Changing a nanobody against a Bacillota short-chain dehydrogenase

The target is a short-chain dehydrogenase from Bacillota, possibly just one domain of it, and the binder is a nanobody (VHH).

Target sequence: MAKHEFGIMQNNPASEERFDSYEPQKYNCISIDDDFIEPIMTELQSMDCYWHTLQRAEKGLAYCGITLIPPESMELFISILLLQNKEEYFQLICMANQARENKKYLIHFGI

Starting nanobody: EVQLLESGGGEVQPGGSLRLSCAASGFTFSSSLMSWYRQAPGKQREWVSVISPDGLTGYAESVKGRFTISRDNAKNTLYLQMSSLRAEDTAVYYCAKFELINGRTPIYYWGQGTLVTVKP

Backbone model:
Amino acid sequence: MAKHEFGIMQNNPASEERFDSYEPQKYNCISIDDDFIEPIMTELQSMDCYWHTLQRAEKGLAYCGITLIPPESMELFISILLLQNKEEYFQLICMANQARENKKYLIHFGI
Amino acid sequence: EVQLLESGGGEVQPGGSLRLSCAASGFTFSSSLMSWYRQAPGKQREWVSVISPDGLTGYAESVKGRFTISRDNAKNTLYLQMSSLRAEDTAVYYCAKFELINGRTPIYYWGQGTLVTVKP
């Protein structure tokens, strides 16, 4: 089953930096089955994100690409995940909360 | 050292109400995701409710509309207001703190639990 990877970026991306390589181990990513991401992709379109670089502002996740989720979007991300009322999102909710608390980006690797 | 101490359990009649409390210490309560779980005899522990630091809540379908989770960050205390109690709500209720070690490895911290018994 296809999986998405999410990790906390210990160093926030620089404005010129580009992320094109699939490297979830570098960011100690957690995996979540696409069965839990695909159904909420429409709700996630409400979040301001960046795809591959801070030079490309987008809404929501790059389903098959790399997403940088800024700390400013983390409260909304947490709320969308909580509204699903499913324990399967708790690891990701906790990760997002830690990122928000420490003002860090999340990096997401799509399928 | 993370410490979680539940209280407020007891016996109630069907349709009754109880308020559970969980006193927390040893961590920054106001920035933590907190939850309630329960375990009925012979069953697996199951999630009941969750609350974010900023007060966003989630509920298991079986308790939605009957239970209300809340927190008092000034008192480091988590609450579960239970109403319209049913026999199937009989369980030991646990306060829980969920945490990721190194941004990845899940760990739960549990209290010792408080027993809620709903009797005819």
């Amino acid at each position: 089953m296809a999986k998405h990877e999410f990790g906390i970026m210990q160093n926030n991306p620089a404005s010129e930096e580009r992320f094109d390589s699939y490297e979830p181990q570098k960011y100690n990513c957690i995996s979540i089955d696409d069965d839990f991401i695909e159904p909420i992709m429409t709700e996630l379109q409400s979040m301001d994100c960046y795809w591959h670089t801070l030079q490309r502002a987008e809404k929501g996740l790059a389903y098959c690409g790399i997403t940088l989720i800024p700390p400013e979007s983390m409260e909304l991300f947490i709320s969308i995940l909580l509204l699903q009322n499913k324990e399967e999102y708790f690891q990701l909710i906790c990760m997002a909360n830690q990122a928000r608390e420490n003002k860090k980006y999340l990096i997401h690797f799509g399928i | 050292e993370v410490q979680l101490l539940e209280s407020g359990g007891g016996e109630v009649q069907p349709g009754g109400s109880l308020r559970l409390s969980c006193a927390a210490s040893g961590f920054t309560f106001s920035s933590s995701l907190m939850s309630w779980y329960r375990q009925a005899p012979g069953k697996q522990r199951e999630w009941v409710s969750v609350i974010s630091p900023d007060g966003l809540t989630g509920y298991a379908e079986s308790v939605k509309g009957r239970f209300t989770i809340s927190r008092d960050n000034a008192k480091n205390t988590l609450y579960l207001q239970m109403s319209s109690l049913r026999a199937e709500d009989t369980a030991v209720y646990y306060c829980a703190k969920f945490e990721l070690i190194n941004g990845r490895t899940p760990i739960y911290y549990w209290g010792q639990g408080t027993l809620v018994t709903v009797k005819p």

The site is a mostly helical surface from target Glu75 to Glu101, with Asn28 and Ile30 alongside. Initially, the nanobody's CDR1 meets target Ile93, Asn97 and Glu101, CDR2 covers the area around target Leu82, and the framework lies against target Glu87 and Phe90. CDR3 rests on target Gln91, Cys94 and Met95.

Numbering is sequential along each chain, not an antibody scheme, and residues belong to the nanobody unless marked as the target's. All structures and binding changes here are computational predictions rather than observations.

1. The first candidate makes Leu33Phe in CDR1 and Ile101Val in CDR3, and is predicted to be harmless, scoring about level with the start. Phe33 keeps leucine's contact with target Ile93 and reaches target Asn97, but Ser31 and Pro53 lose their contacts with that asparagine, so the effects may cancel. Position 101 has no stable contact either way. The start remains the working design.

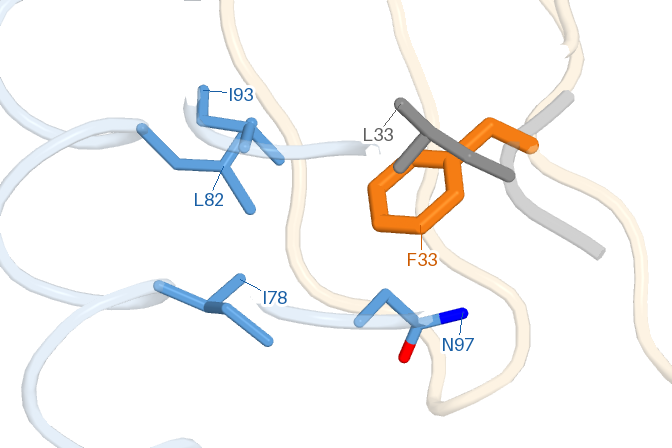
Leu33Phe is shown with the old side chain in gray, the new one in orange, and target Ile78, Leu82, Ile93 and Asn97 in blue. Each close-up shows one of several predicted models, with close polar atoms joined by dashes; the text goes by what most predictions agree on, which may be fewer bonds.

2. Phe98Ile with Gly103Met, both in CDR3, leaves the score about the same. Met103 settles against target Ile8 and Gln10, where glycine offered little contact. Ile98 holds target Cys94 but lets go of target Gln91. This looks like an even trade, and neither change is kept.

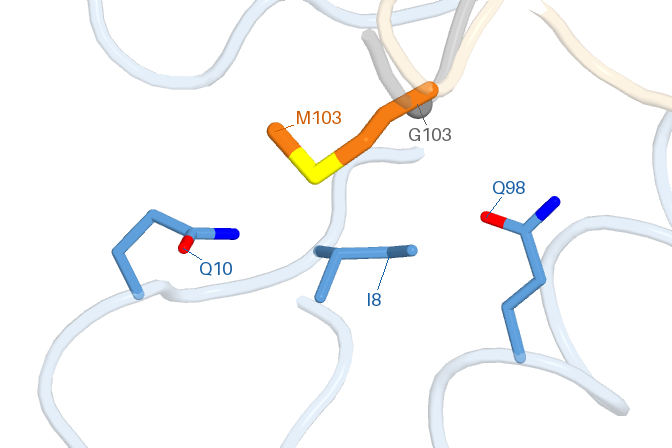
Gly103Met is shown with target Ile8, Gln10 and Gln98.

3. Asp54Phe in CDR2 and Arg104Tyr in CDR3 give a candidate that is superior by the score. Asp54 forms a salt bridge with target Arg100, but sits near the like charge of target Glu75. Phenylalanine instead lies against both and against target Ile78, plausibly relieving repulsion while covering their nonpolar parts. Tyr104 retains only target Asn28 among arginine's partners, so position 54 is the likelier contributor, though it is not tested alone. Both changes enter the working design.

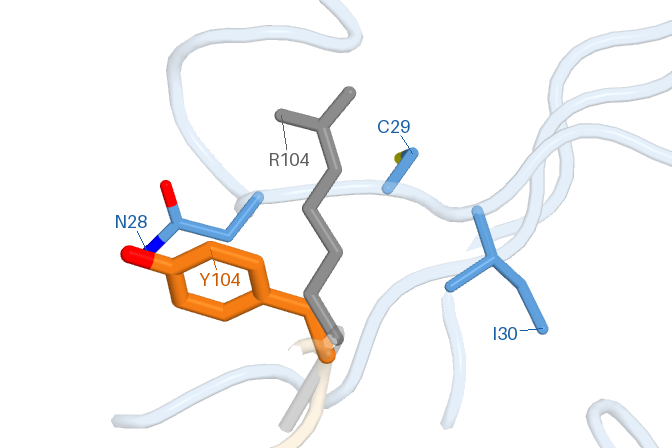
Arg104Tyr is shown with target Asn28, Cys29 and Ile30.

4. Thr57Leu and Tyr59Ser in CDR2, together with Leu100Asn in CDR3, are predicted to be very harmful. Asn100 preserves the backbone hydrogen bond to target Gln98 but loses leucine's packing against target Gln91, Cys94 and Met95. Phe54 also slips off target Arg100. Position 57 stays marginal and Ser59 keeps the backbone bond to target Asn85, so the main suspect is a polar amide facing a largely nonpolar patch. The candidate is dropped.

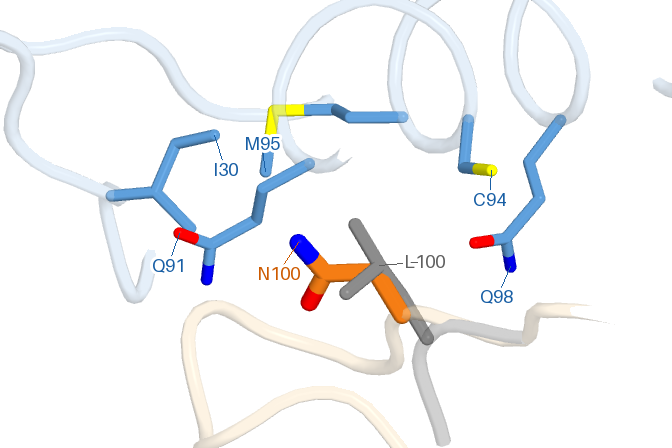
Leu100Asn is shown with target Gln91, Cys94, Met95 and Gln98.

5. With Phe54Ser and the CDR3 change Pro106Gly, the design is inferior by the score. Serine hydrogen-bonds to target Glu75 but cannot replace the ring's coverage of target Glu75, Ile78 and Arg100. Gly106, like proline, only grazes target Gln91, and may loosen the loop. New hydrogen bonds from Tyr104 and Tyr108 apparently do not compensate, and the working design stands.

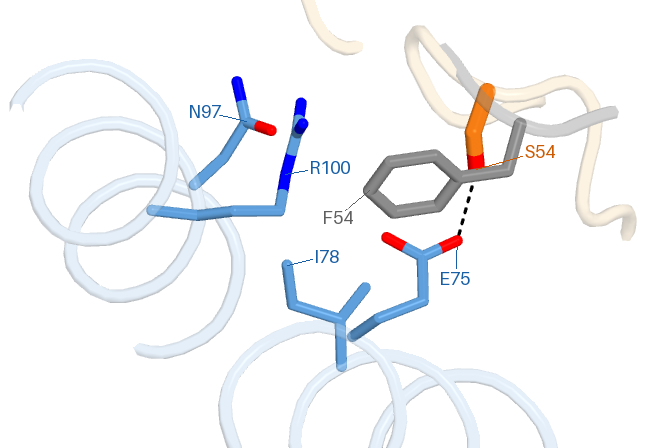
Phe54Ser is shown with target Glu75, Ile78, Asn97 and Arg100.

6. Gly103Val plus Pro106Tyr is far inferior by the score and is discarded. Tyr106 makes firmer contact with target Gln91 than proline does, but Val103 finds no lasting partner and Leu100 comes away from target Cys94. Glycine and proline both have unusual backbone preferences, so replacing them may distort CDR3.

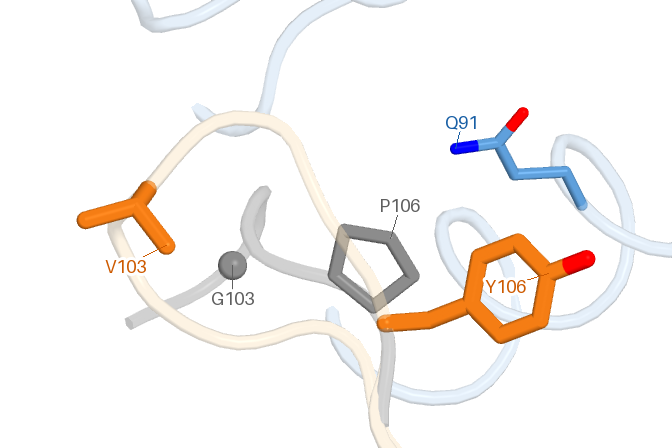
Gly103Val and Pro106Tyr are shown with target Gln91, with the old binder laid onto the new pose.

7. Leu56Val in CDR2 and Glu99Asp in CDR3 are predicted to be helpful. In the working design Leu56 contacts only target Ser79, whereas valine also meets target Leu82 and Leu83. Asp99 turns a glancing approach to target Gln98 into a hydrogen bond, and Tyr104 gains a backbone bond to target Gln91. Both shorter side chains seem to fit better while preserving their chemistry, and the pair is carried forward.

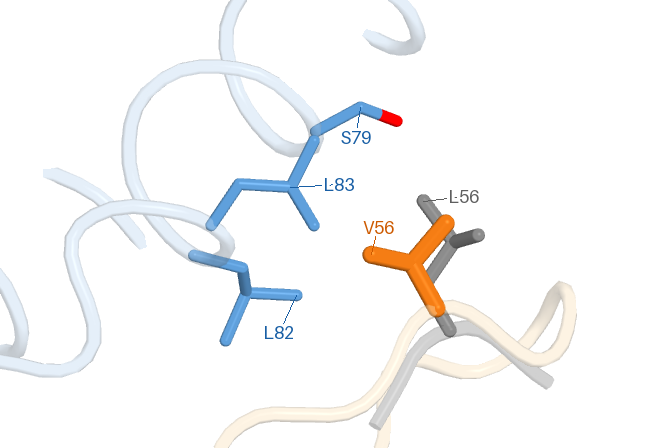
Leu56Val is shown with target Ser79, Leu82 and Leu83.

8. Next come Pro53Gln in CDR2 and Gly103Gln, a pair predicted to be very harmful. The contacts do not explain this. Where the old residues hardly engage, Gln53 hydrogen-bonds to target Asn97, and Gln103 touches target Ile8 and bonds to target Gln10. A cost in loop conformation is possible. Neither change is kept.

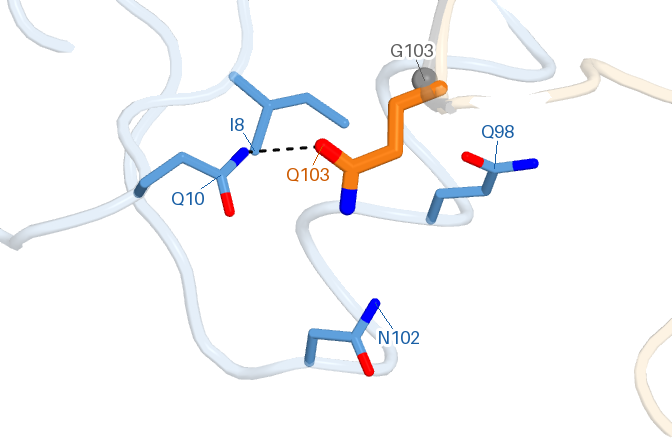
Gly103Gln is shown with target Ile8, Gln10, Gln98 and Asn102.

9. Leu33Tyr combined with Pro53Tyr is far inferior by the score. The model cannot place this candidate reliably, so its contacts are unknown. Leu33 normally rests on target Ile93, with Pro53 at the edge of target Asn97 and Arg100, and two large rings may crowd that space. The working design is unchanged.

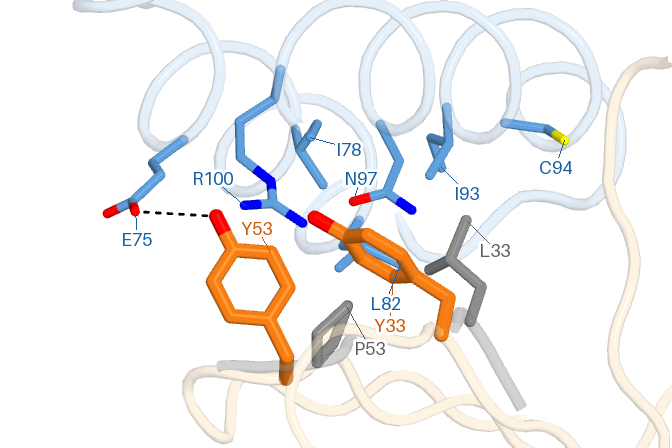
Leu33Tyr and Pro53Tyr are shown with target residues including Ile93, Asn97 and Arg100.

10. Phe54Val, paired with Tyr108Asp in CDR3, is predicted to be strongly harmful. Valine still touches target Glu75 but falls short of target Ile78 and Arg100. Tyr108 skims target Glu87, so an aspartate there, which makes no stable contact, may be repelled. Phe98 also loses its hold on target Phe90, Gln91 and Cys94. Either change could be responsible, and both are dropped.

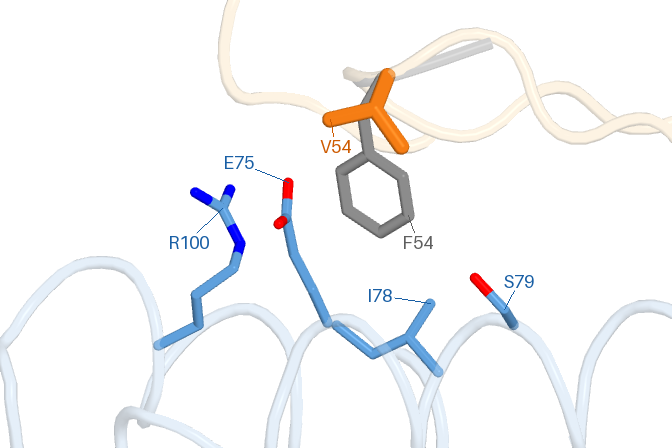
Phe54Val is shown with target Glu75, Ile78, Ser79 and Arg100.

11. The candidate with Thr57Met, Phe98Trp and Leu100Met is superior by the score. Met100 keeps leucine's contacts with target Cys94, Met95 and Gln98 and adds target Gln91. Trp98 gives up that glutamine but stays on target Phe90 and Cys94, while Met57 remains peripheral. Elsewhere, Leu33 and Pro106 gain packing, Val50 leaves target Phe90, and Tyr37 and Asp99 lose hydrogen bonds. A flexible methionine beside a broad ring may fit this helix better, but the credit belongs to the set, and all three join the working design.

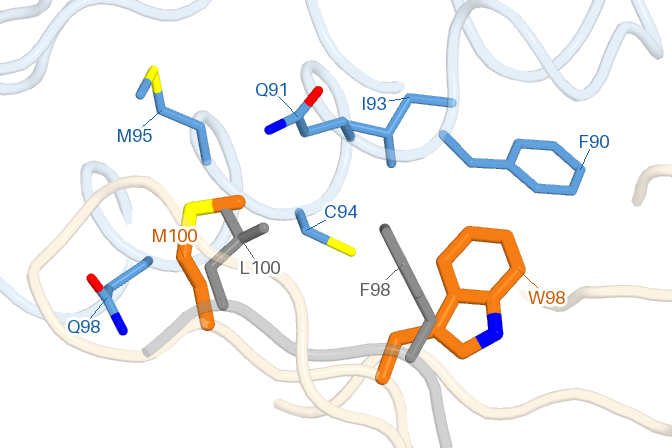
Leu100Met and Phe98Trp are shown with target Phe90, Gln91, Cys94, Met95 and their neighbors.

12. Trp98Tyr and Tyr104Leu together are predicted to be very harmful. Tyr98 keeps target Cys94 but exchanges target Phe90 for Gln91. Leu104 stays on target Asn28 without the backbone bond to target Gln91, and Ser31 loses its backbone bond to target Arg100. These losses may outweigh the hydrogen bonds that Tyr37 and Asp99 recover. The candidate is set aside.

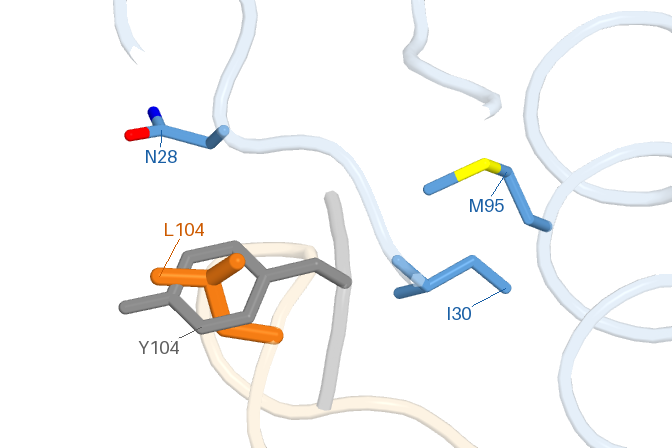
Tyr104Leu is shown with target Asn28, Ile30 and Met95.

13. Ser31Asn in CDR1, Phe54Tyr and Trp98Arg make the design far inferior by the score, with no trustworthy bound structure. Arginine would put a charge where tryptophan covers target Phe90 and Cys94, and asparagine might disturb serine's hydrogen bonds to target Asn97, Arg100 and Glu101. Both ideas rest on the old contacts alone. Nothing is carried forward.

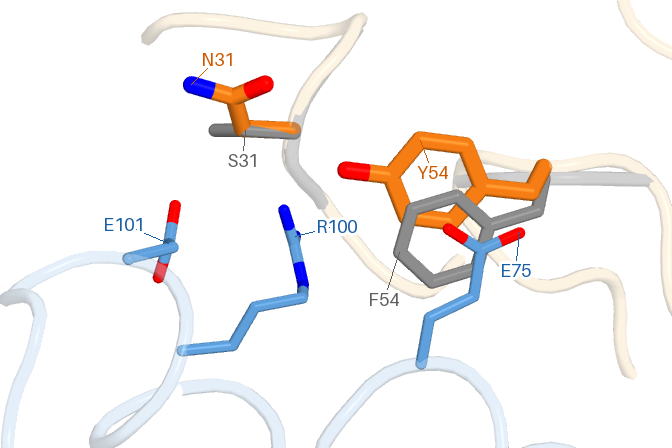
Phe54Tyr and Ser31Asn are shown with target Glu75, Arg100 and Glu101, with the candidate laid onto the earlier design's pose.

14. The combination of Ser31Glu, Trp98Met and Met100Phe is predicted to be harmless, with no clear gain. Glu31 keeps serine's backbone bonds and adds a salt bridge to target Arg100, but approaches the like charge of target Glu101. Met98 preserves tryptophan's partners. Phe100 stays on target Cys94 and Met95, leaving target Gln91 and reaching target Ile8 and Ile30. The patch seems to accept different large hydrophobic residues, but the working design stays as it is.

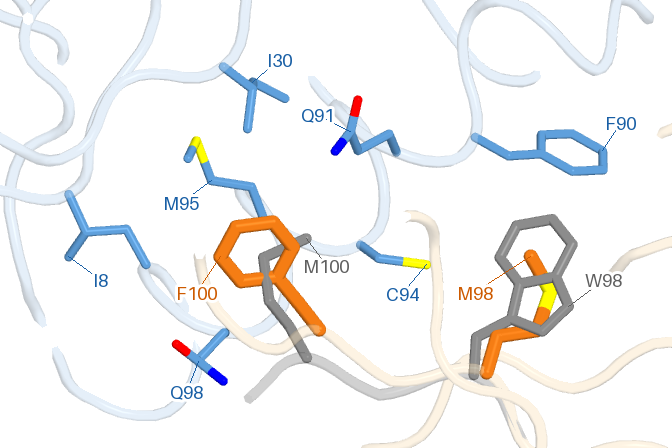
Met100Phe and Trp98Met are shown with target residues including Ile8, Ile30, Phe90, Cys94 and Met95.

15. Tyr59Gln, Trp98Val and Met100Lys produce a candidate that is far inferior by the score. Gln59 maintains the backbone bond to target Asn85. Val98, however, no longer reaches target Phe90, and Lys100 leaves target Gln91, Cys94 and Met95 to lie against target Gln98. Lost hydrophobic coverage is a likely cause, even though Ile101 picks up target Met95. These changes are dropped.

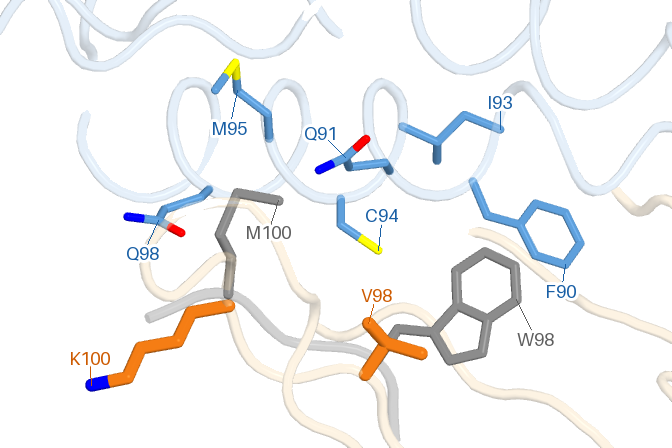
Met100Lys and Trp98Val are shown with target residues including Phe90, Cys94, Met95 and Gln98.

16. Phe54Tyr with Met100Thr is predicted to be harmful and is not kept. Tyr54 contacts target Glu75 and Arg100 just as phenylalanine does. Thr100 touches target Cys94 and hydrogen-bonds to target Gln98, but loses target Gln91 and Met95, suggesting that it is too short and polar here.

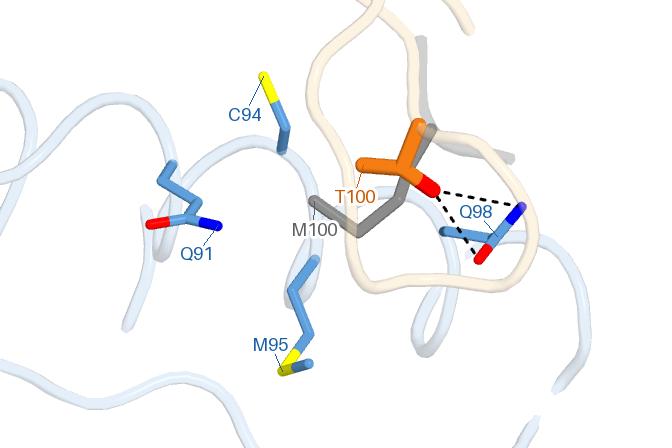
Met100Thr is shown with target Gln91, Cys94, Met95 and Gln98.

The best design overall is candidate 11, which carries Asp54Phe, Leu56Val, Thr57Met, Phe98Trp, Glu99Asp, Leu100Met and Arg104Tyr. It is far superior to the start by the score, and its interface is predicted with confidence.

Final nanobody: EVQLLESGGGEVQPGGSLRLSCAASGFTFSSSLMSWYRQAPGKQREWVSVISPFGVMGYAESVKGRFTISRDNAKNTLYLQMSSLRAEDTAVYYCAKWDMINGYTPIYYWGQGTLVTVKP

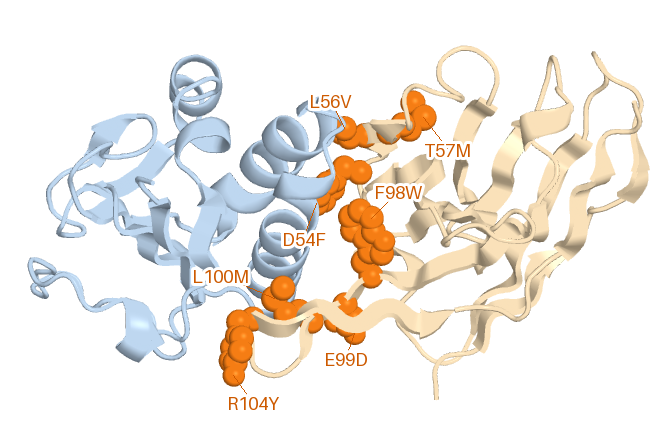
The final complex is shown with the target in pale blue, the binder in pale orange, and side chains that differ from the start as orange spheres.

Against this target, the predictions favor hydrophobic coverage of target Phe90, Cys94 and Met95 by CDR3. Position 100 does well with methionine, leucine or phenylalanine, and position 98 with tryptophan or methionine, while phenylalanine and isoleucine are workable there. In CDR2, they favor an aromatic ring at 54 against target Glu75 and Arg100, and a compact valine at 56 against target Leu82 and Leu83. Packing from Leu33 and Trp47 and backbone hydrogen bonds from Ser31, Tyr59 and Tyr104 support the rest of the interface.

Because every candidate combines changes, these preferences are inferences. With that caution, the predictions argue against polar or charged residues at 100, valine, tyrosine or arginine at 98, small residues at 54, and paired bulky rings at 33 and 53. They also favor keeping Pro53 and Pro106, and replacing Gly103 only with care, since extra hydrogen bonds do not reliably improve predicted binding when packing or loop shape is at risk.